The target was a bacterial PilZ domain-containing protein.

Target sequence: MPPAVYERERRSSRVFMRIRVLLAGKNQQGRRFRHVCETIVISAHGALLYFDQDLEMGSILVLTNPFTADEQECRVVYVGEDSDKGRRVGIEFVTPAPRFWGIEFTHPDWAPAQGGSLRGN

Starting minibinder sequence: SDLEELEEILRTLRELKPYNPEMLSVMIARMEEAIRMHRNGELSKRETREIIRIFRQRIENFKKFLEFVEREENQ

Here is the predicted structure of the unmutated complex.
């Protein structure tokens, strides 16, 4: 069966996981920030998270994993409306970072992951 | 012994403030797996030492992160 379209597809590698990470960059007012924020969904390609600074679509931020200290540049690809739960922001890693989160994402057409791999995260 | 070091890391992980509880649970499960593999002879000495090094570094990184968080909460 060819990859579907398939699943590329449906981003079957997305995981609902609340992770507090460090996000740094500049807001729309040009002010630098460095704040902890919490993810809603993570993937090999990025995350959806809550963050209440005014961010410009397309701006570059730096995300830091608190366990590995890995820093990855990411791009704002979605800015949601304010809500009682906060503002949702979508980010996408500028350079693919499949190991950033310290877990292995299972993809439907992957070989079974060495997901708890102790060497790679 | 290497087993004693692995078990110490597991105890430390279990005692950390659960600021990122889901991620911490993953790390605990990975350490439990490492201990099981070590006891079954499924890890080389080199692999075991690398696991120990990596997890100790991660604990240290997380403790520094917690210090940052606590300083911000006290401002």
């Amino acid at each position: 069966m060819p990859p579907a379209v398939y699943e590329r597809e449906r981003r079957s590698s997305r995981v609902f996981m609340r992770i507090r990470v460090l996000l740094a960059g500049k807001n729309q007012q040009g002010r630098r920030f460095r704040h902890v924020c919490e993810t809603i969904v993570i993937s090999a390609h990025g995350a959806l998270l809550y963050f209440d600074q005014d961010l410009e679509m397309g701006s570059i931020l730096v995300l830091t994993n608190p366990f590995t200290a890995d820093e990855q540049e990411c791009r704002v690809v979605y800015v949601g409306e304010d809500s009682d739960k906060g503002r949702r922001v979508g980010i996408e890693f500028v350079t693919p970072a499949p190991r950033f989160w310290g877990i292995e994402f299972t993809h439907p057409d992957w070989a079974p992951a060495q997901g708890g791999s102790l060497r790679g995260n | 012994s290497d087993l004693e070091e692995l078990e110490e890391i597991l105890r430390t992980l279990r005692e950390l403030k659960p600021y990122n509880p889901e991620m911490l649970s993953v790390m605990i499960a990975r350490m439990e797996e490492a201990i099981r593999m070590h006891r079954n002879g499924e890890l080389s000495k080199r692999e075991t030492r690398e696991i120990i090094r990596i997890f100790r570094q991660r604990i240290e990184n997380f403790k520094k992160f917690l210090e940052f968080v606590e300083r911000e909460e006290n401002q």

Every structure and outcome below reflects how a prediction model saw the interface, and none was measured in a laboratory.

## Variant 1

The binder's swaps were tyrosine 19 to methionine, glutamine 57 to glutamate and glutamate 72 to leucine. The predicted hold on the target was far looser than the starting design's. Tyr19, in the first helix, had rested against target Arg20 and Val36, while the other two positions only grazed the target. The variant could not be placed reliably, leaving the cause unclear, and the starting design remained the running best.

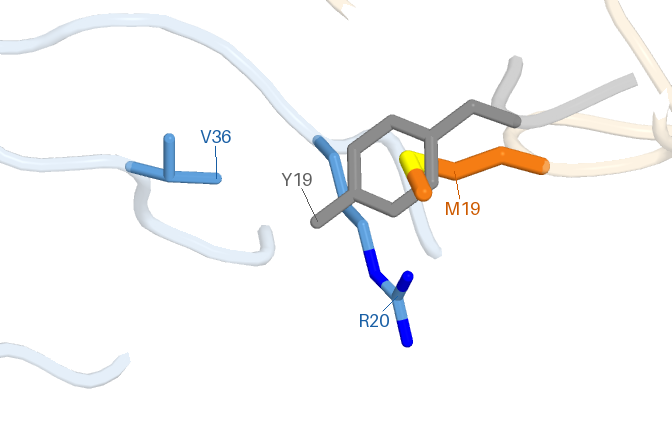
Tyrosine 19 to methionine beside target Arg20 and Val36, with the old side chain gray, the new one orange and target residues blue. Only one of the repeated predictions is pictured each time, with dashes for its possible hydrogen bonds; some don't hold up in repeat predictions, and the text doesn't count them.

## Variant 2

For asparagine 61 to phenylalanine with phenylalanine 68 to leucine, predicted binding worsened greatly. In the third helix, Asn61 had hydrogen-bonded to the backbone of target Phe67 and Thr68, which a phenylalanine side chain cannot do. Binder Phe68 had lain against target Leu22 and Arg34. Either loss may have mattered, but no dependable binding mode emerged.

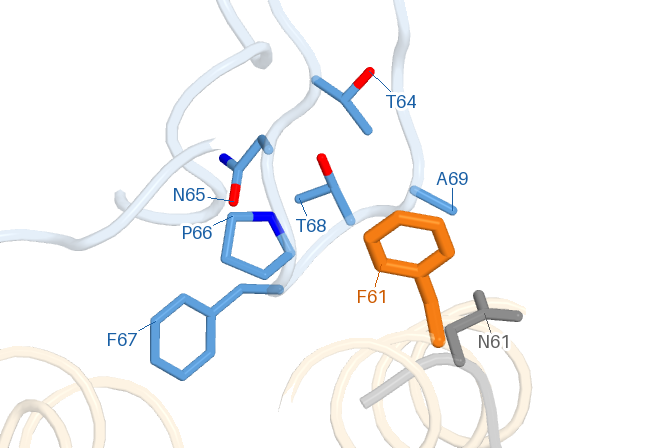
Asparagine 61 to phenylalanine, with target residues Thr64 through Ala69.

## Variant 3

Modelled with tyrosine 19 to tryptophan and isoleucine 51 to methionine, the binder seemed weaker. Trp19 still covered target Arg20 and Val36 but lacked the backbone hydrogen bond to Arg20. Flexible Met51 did not maintain isoleucine's contact with target Leu118. Either lapse could have contributed.

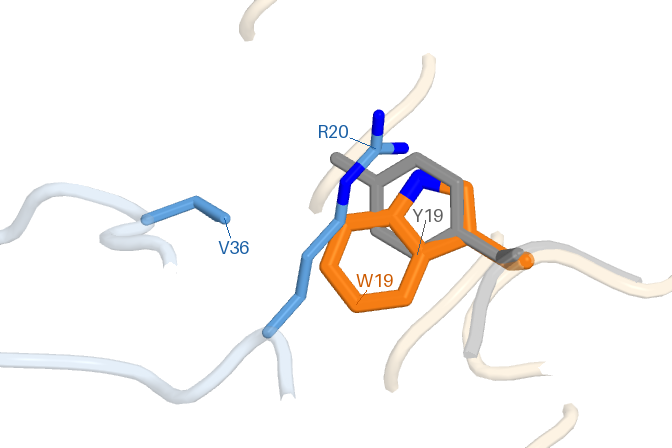
Tyrosine 19 to tryptophan, with target Arg20 and Val36.

## Variant 4

The swaps were glutamate 47 to aspartate, phenylalanine 65 to methionine and glutamate 72 to lysine. The predicted hold was much looser, with no trustworthy placement. Shorter aspartate may have failed to reproduce Glu47's salt bridge with target Arg119, and methionine lacked the flat ring that Phe65 had set against target Val36 and Pro66.

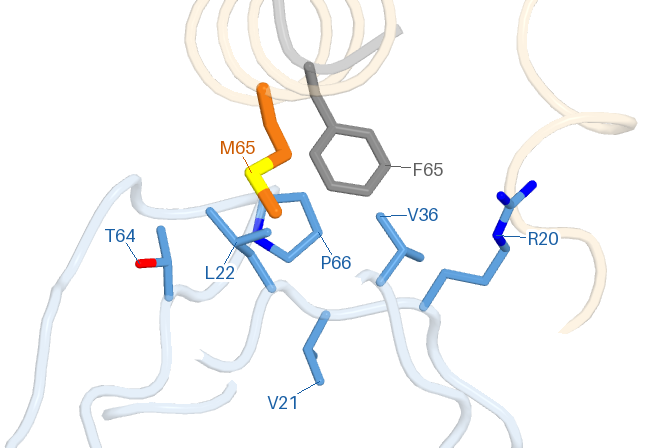
Phenylalanine 65 to methionine, with target residues including Val36 and Pro66.

## Variant 5

With tyrosine 19 to leucine, glutamate 22 to isoleucine and glutamate 33 to asparagine, predicted binding improved. Leu19 retained nonpolar contact with target Arg20, though not the backbone hydrogen bond or the contact with Val36. In the second helix, Ile22 kept target Met17 but let go of Arg18, and Asn33 had no lasting partner.

Elsewhere, binder Met23 reached target Trp101, and binder Phe65 gained target Arg20 and Val21. This nonpolar repacking may explain the gain, although no swap could be credited alone. All three were carried forward in the new running best.

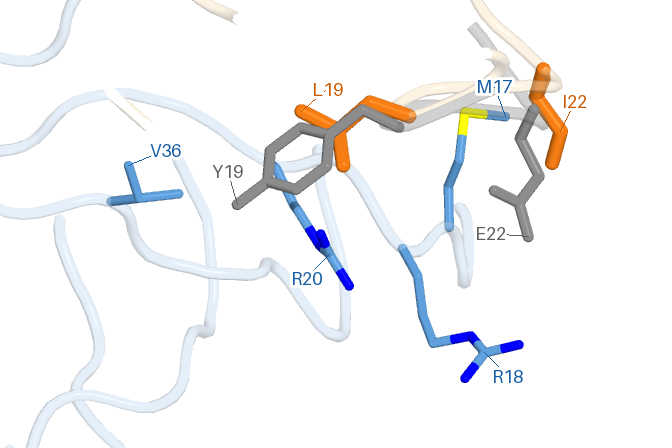
Tyrosine 19 to leucine and glutamate 22 to isoleucine, with target Met17, Arg18, Arg20 and Val36.

## Variant 6

The variant combining valine 26 to isoleucine, phenylalanine 55 to methionine and arginine 58 to lysine appeared far weaker when modelled. Val26 and Phe55 had only brushed the target, whereas Arg58 had leaned on target Phe67 and Thr68. Lysine preserved the charge but not the flat guanidinium group, a possible cost that could not be checked without a reliable pose.

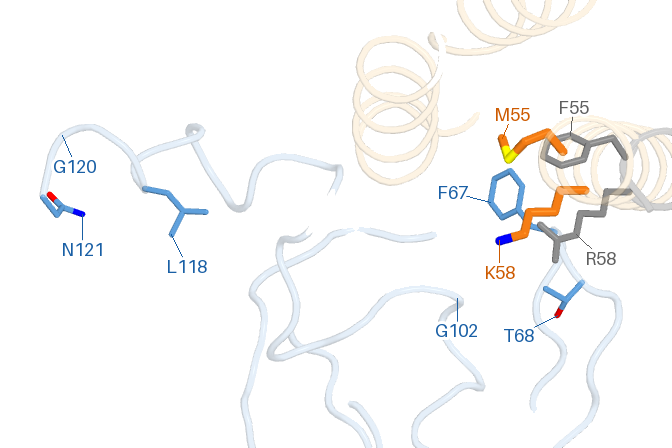
Arginine 58 to lysine and phenylalanine 55 to methionine, with target residues including Phe67, Thr68 and Leu118.

## Variant 7

The swaps were asparagine 20 to glutamate, isoleucine 22 to aspartate and phenylalanine 65 to tryptophan. The predicted hold was far looser than that of the running best. Glu20 and Asp22 formed salt bridges with target Arg20 and Arg18, respectively, and Trp65 extended to target Leu22. However, the binder shifted, and its Arg58 left target Phe67 while its Met23 left target Trp101. The larger ring may have displaced it.

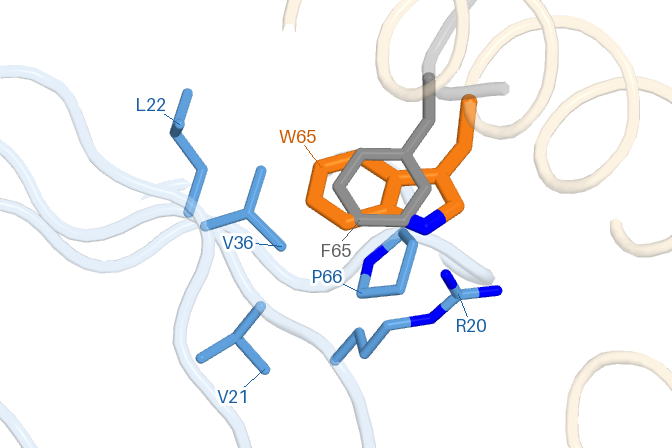
Phenylalanine 65 to tryptophan, with target Arg20, Val21, Leu22, Val36 and Pro66.

## Variant 8

For asparagine 20 to phenylalanine with phenylalanine 62 to isoleucine, predicted binding fell sharply. Asn20, in the loop after the first helix, had hydrogen-bonded to the backbone of target Arg20. Phe62 had met target Phe67 and shared a backbone hydrogen bond with target Pro66. The swaps thus removed a polar group and an aromatic partner, either a plausible reason why no settled pose was found.

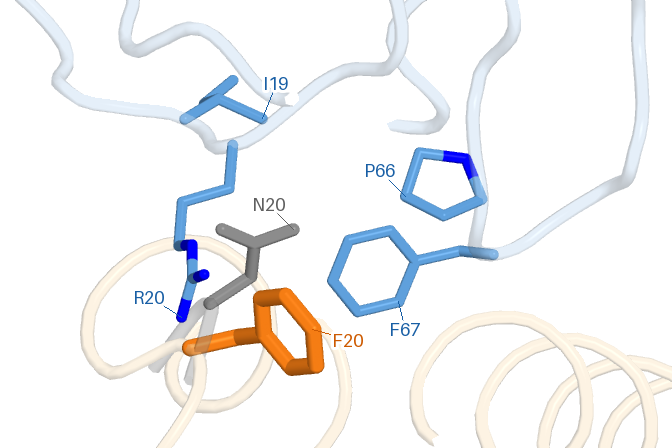
Asparagine 20 to phenylalanine, with target Ile19, Arg20, Pro66 and Phe67.

## Variant 9

Modelled with methionine 27 to leucine, methionine 37 to glutamine and phenylalanine 68 to lysine, the binder seemed much weaker and could not be positioned with confidence. Met27 had touched target Phe67, while Met37 had no regular partner. Binder Phe68 had covered target Leu22 and Val36, a nonpolar patch near target Arg34 that would probably suit a positive charge poorly.

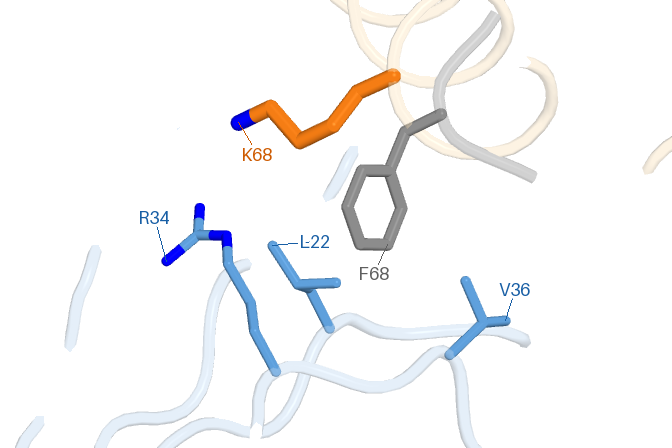
Phenylalanine 68 to lysine, with target Leu22, Arg34 and Val36.

## Variant 10

The swaps were leucine 24 to proline, arginine 30 to glutamine and isoleucine 51 to arginine. The predicted hold was far looser. Pro24 still touched target Phe67, but proline can distort a helix, which may explain why nearby Leu19 and Asn20 lost their contacts with target Arg20. Arg51 gave up target Leu118, and Gln30 made no consistent contact where arginine had made faint ones.

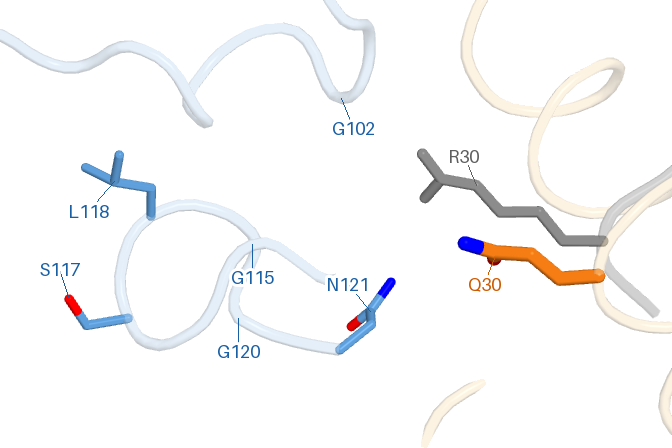
Arginine 30 to glutamine, with target residues including Gly102, Leu118 and Gly120.

## Variant 11

With arginine 30 to lysine, asparagine 33 to alanine and glutamate 47 to aspartate, predicted binding worsened greatly. Lys30 only skimmed target Gly102, and positions 33 and 47 lacked stable target contacts both before and after. Binder Leu19 and Asn20 stopped resting against target Arg20, but the contacts at the swapped positions explained neither this nor the size of the decline.

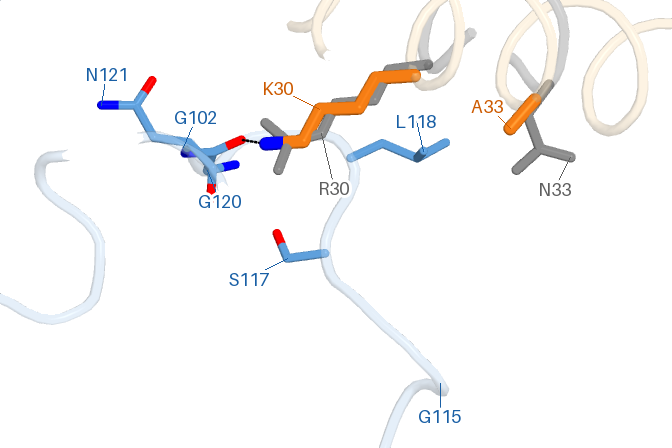
Arginine 30 to lysine and asparagine 33 to alanine, with target residues including Gly102 and Leu118.

## Variant 12

The variant with asparagine 20 to glutamate and isoleucine 22 to aspartate appeared stronger when modelled. Glu20 kept the hydrogen bond to the backbone of target Arg20, added a salt bridge with that residue and reached target Phe67. Asp22 stayed against target Met17 and hydrogen-bonded to the backbone of target Arg18, while binder Leu19 regained its backbone bond to target Arg20. Acidic groups plausibly suited this arginine-rich strand, outweighing some lost nonpolar contacts.

Both swaps entered the new running best. Variant 7 differed from this one only by Trp65, which identified the tryptophan as the source of its large predicted loss.

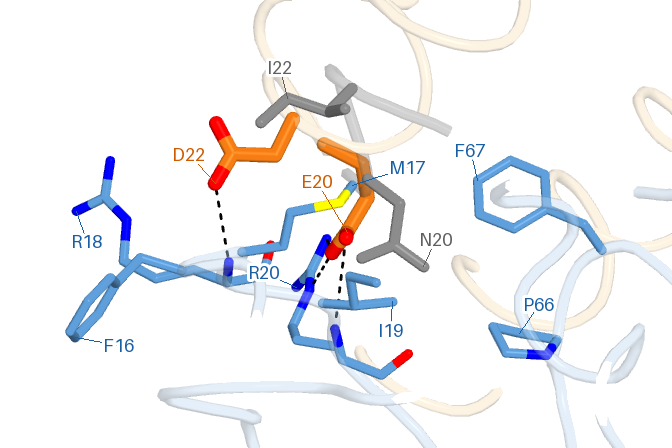
Asparagine 20 to glutamate and isoleucine 22 to aspartate, with target residues including Met17, Arg18, Arg20 and Phe67.

## Variant 13

The swaps were arginine 58 to tyrosine and leucine 66 to tyrosine. The predicted hold was much looser. Tyr58 kept target Phe67 and Thr68 but lost Asn121, while Tyr66 pressed against target Arg20, which leucine had only grazed. The binder moved, parting its Glu20 from target Phe67 and its Arg30 from target Gly102 and Asn121. As in variant 7, added bulk seemed to gain local contact at the expense of the overall fit.

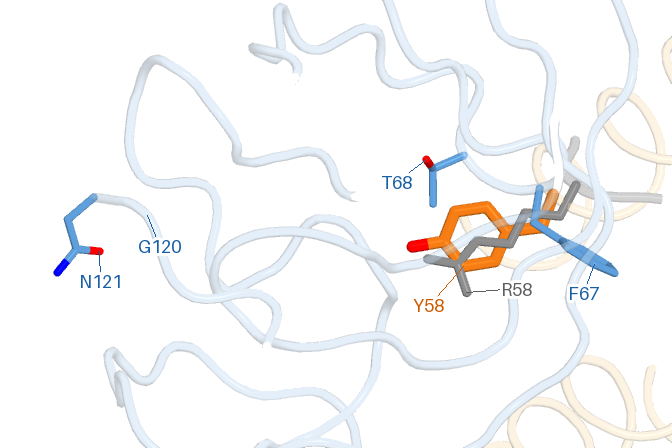
Arginine 58 to tyrosine, with target Phe67, Thr68, Gly120 and Asn121.

## Variant 14

For asparagine 61 to aspartate with phenylalanine 62 to arginine, predicted binding dropped steeply, and no credible pose remained. Both original residues had lain against target Phe67. Aspartate could not donate asparagine's hydrogen bond to that residue's backbone, and the two swaps put charges beside its nonpolar ring, both likely costs.

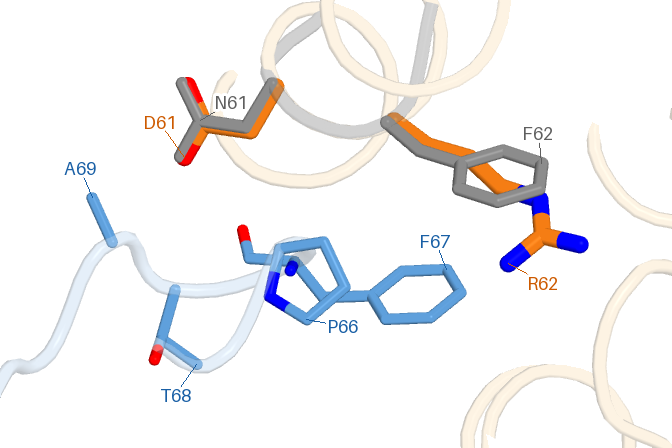
Asparagine 61 to aspartate and phenylalanine 62 to arginine, laid onto the earlier design's pose, with target Pro66 through Ala69.

## Variant 15

Modelled with leucine 19 to methionine and leucine 24 to methionine, the binder seemed weaker. Met19 preserved the backbone hydrogen bond to target Arg20, and Met24 still met target Phe67. Elsewhere, binder Glu20 lay less snugly against target Arg20, and binder Arg30 left target Asn121. The unchanged contacts at the swapped sites offered no clear explanation.

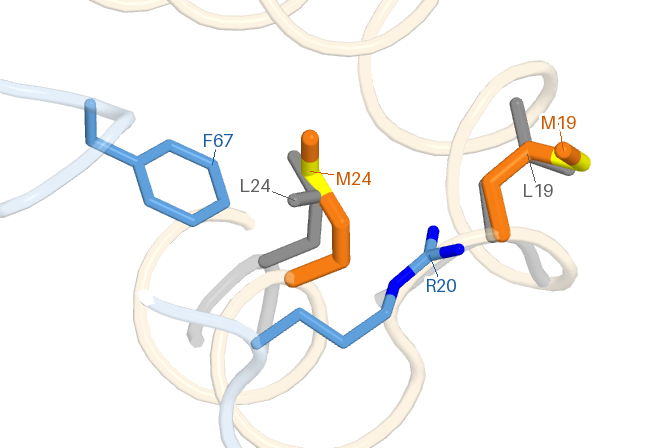
Leucine 19 to methionine and leucine 24 to methionine, with target Arg20 and Phe67.

## Variant 16

The swaps were arginine 30 to glutamine and glutamine 57 to asparagine. The predicted hold was tighter. Gln30 kept arginine's hydrogen bond to the backbone of target Gly102 and exchanged contact with target Asn121 for a backbone hydrogen bond at target Gly115. An amide, able to both donate and accept, may suit these exposed glycine backbones. Binder Val26 gained target Met17, while position 57 still only brushed target Phe67.

Both swaps were kept in the new running best, though neither was tested alone. Gln30 had made no such bonds in variant 10, so its value probably depended on the surrounding sequence.

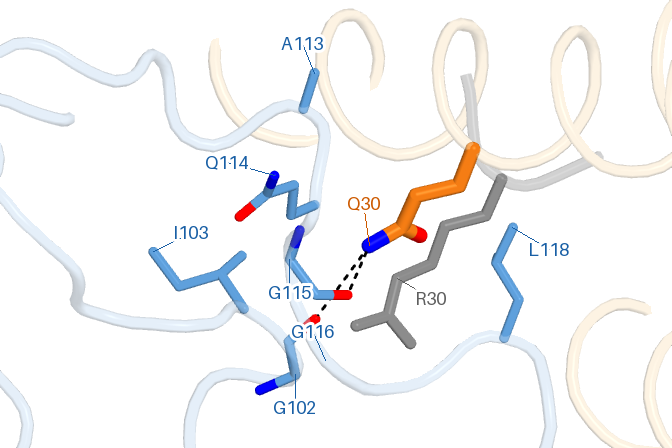
Arginine 30 to glutamine, with target residues including Gly102, Gly115 and Leu118.

## Variant 17

With glutamate 20 to proline and isoleucine 51 to phenylalanine, predicted binding worsened greatly, and the binder's placement became uncertain. Proline could supply neither Glu20's salt bridge nor its hydrogen bond to target Arg20, and it would constrain the loop. Phe51 also brought a larger side chain to where isoleucine had met target Leu118. Their effects could not be separated.

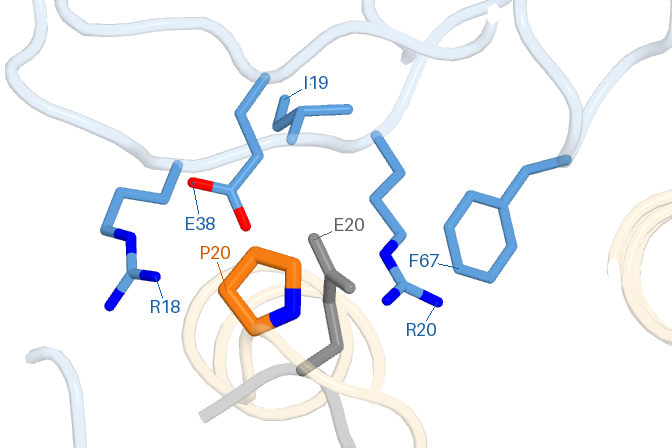
Glutamate 20 to proline, with target residues including Arg20 and Phe67.

## Final design and target preferences

Variant 16 was the best design overall and was predicted to bind far better than the start, with a confidently modelled interface. Its differences from the start were Leu19, Glu20, Asp22, Gln30, Asn33 and Asn57.

Final sequence: SDLEELEEILRTLRELKPLEPDMLSVMIAQMENAIRMHRNGELSKRETREIIRIFRNRIENFKKFLEFVEREENQ

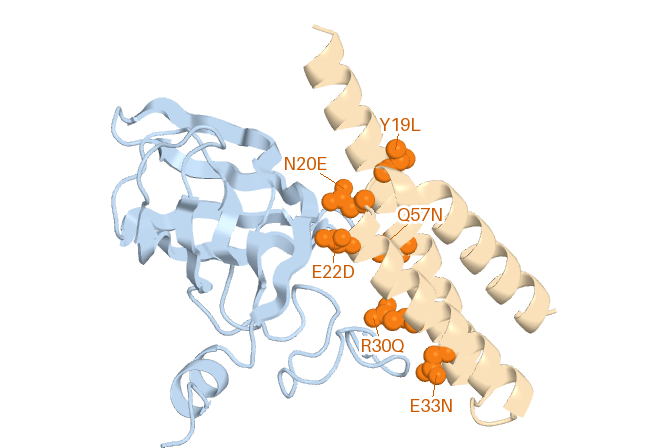
The final complex, with the target pale blue, the binder pale orange and side chains that differ from the start as orange spheres.

The predictions favored a largely nonpolar cradle for target Phe67, formed by binder Met23, Leu24, Met27 and Phe62 and flanked by Arg58, with Asn61 hydrogen-bonding to the target backbone. Binder Phe65 covered target Arg20, Val36 and Pro66, and binder Phe68 covered target Leu22, Arg34 and Val36. Along the target's arginine-rich strand, they favored leucine at binder position 19 and acids at 20 and 22, which formed salt bridges with target Arg20 and Arg18 in the final model. The target's glycine-containing loops were suited by an amide at binder position 30, and target Leu118 by isoleucine at binder position 51.

The clearest thing to avoid was tryptophan at binder position 65. With less certainty, because those swaps came in groups, the predictions also disfavored proline at 20 or 24, charges at 61, 62 or 68, and the replacements tried for Ile51 and Arg58.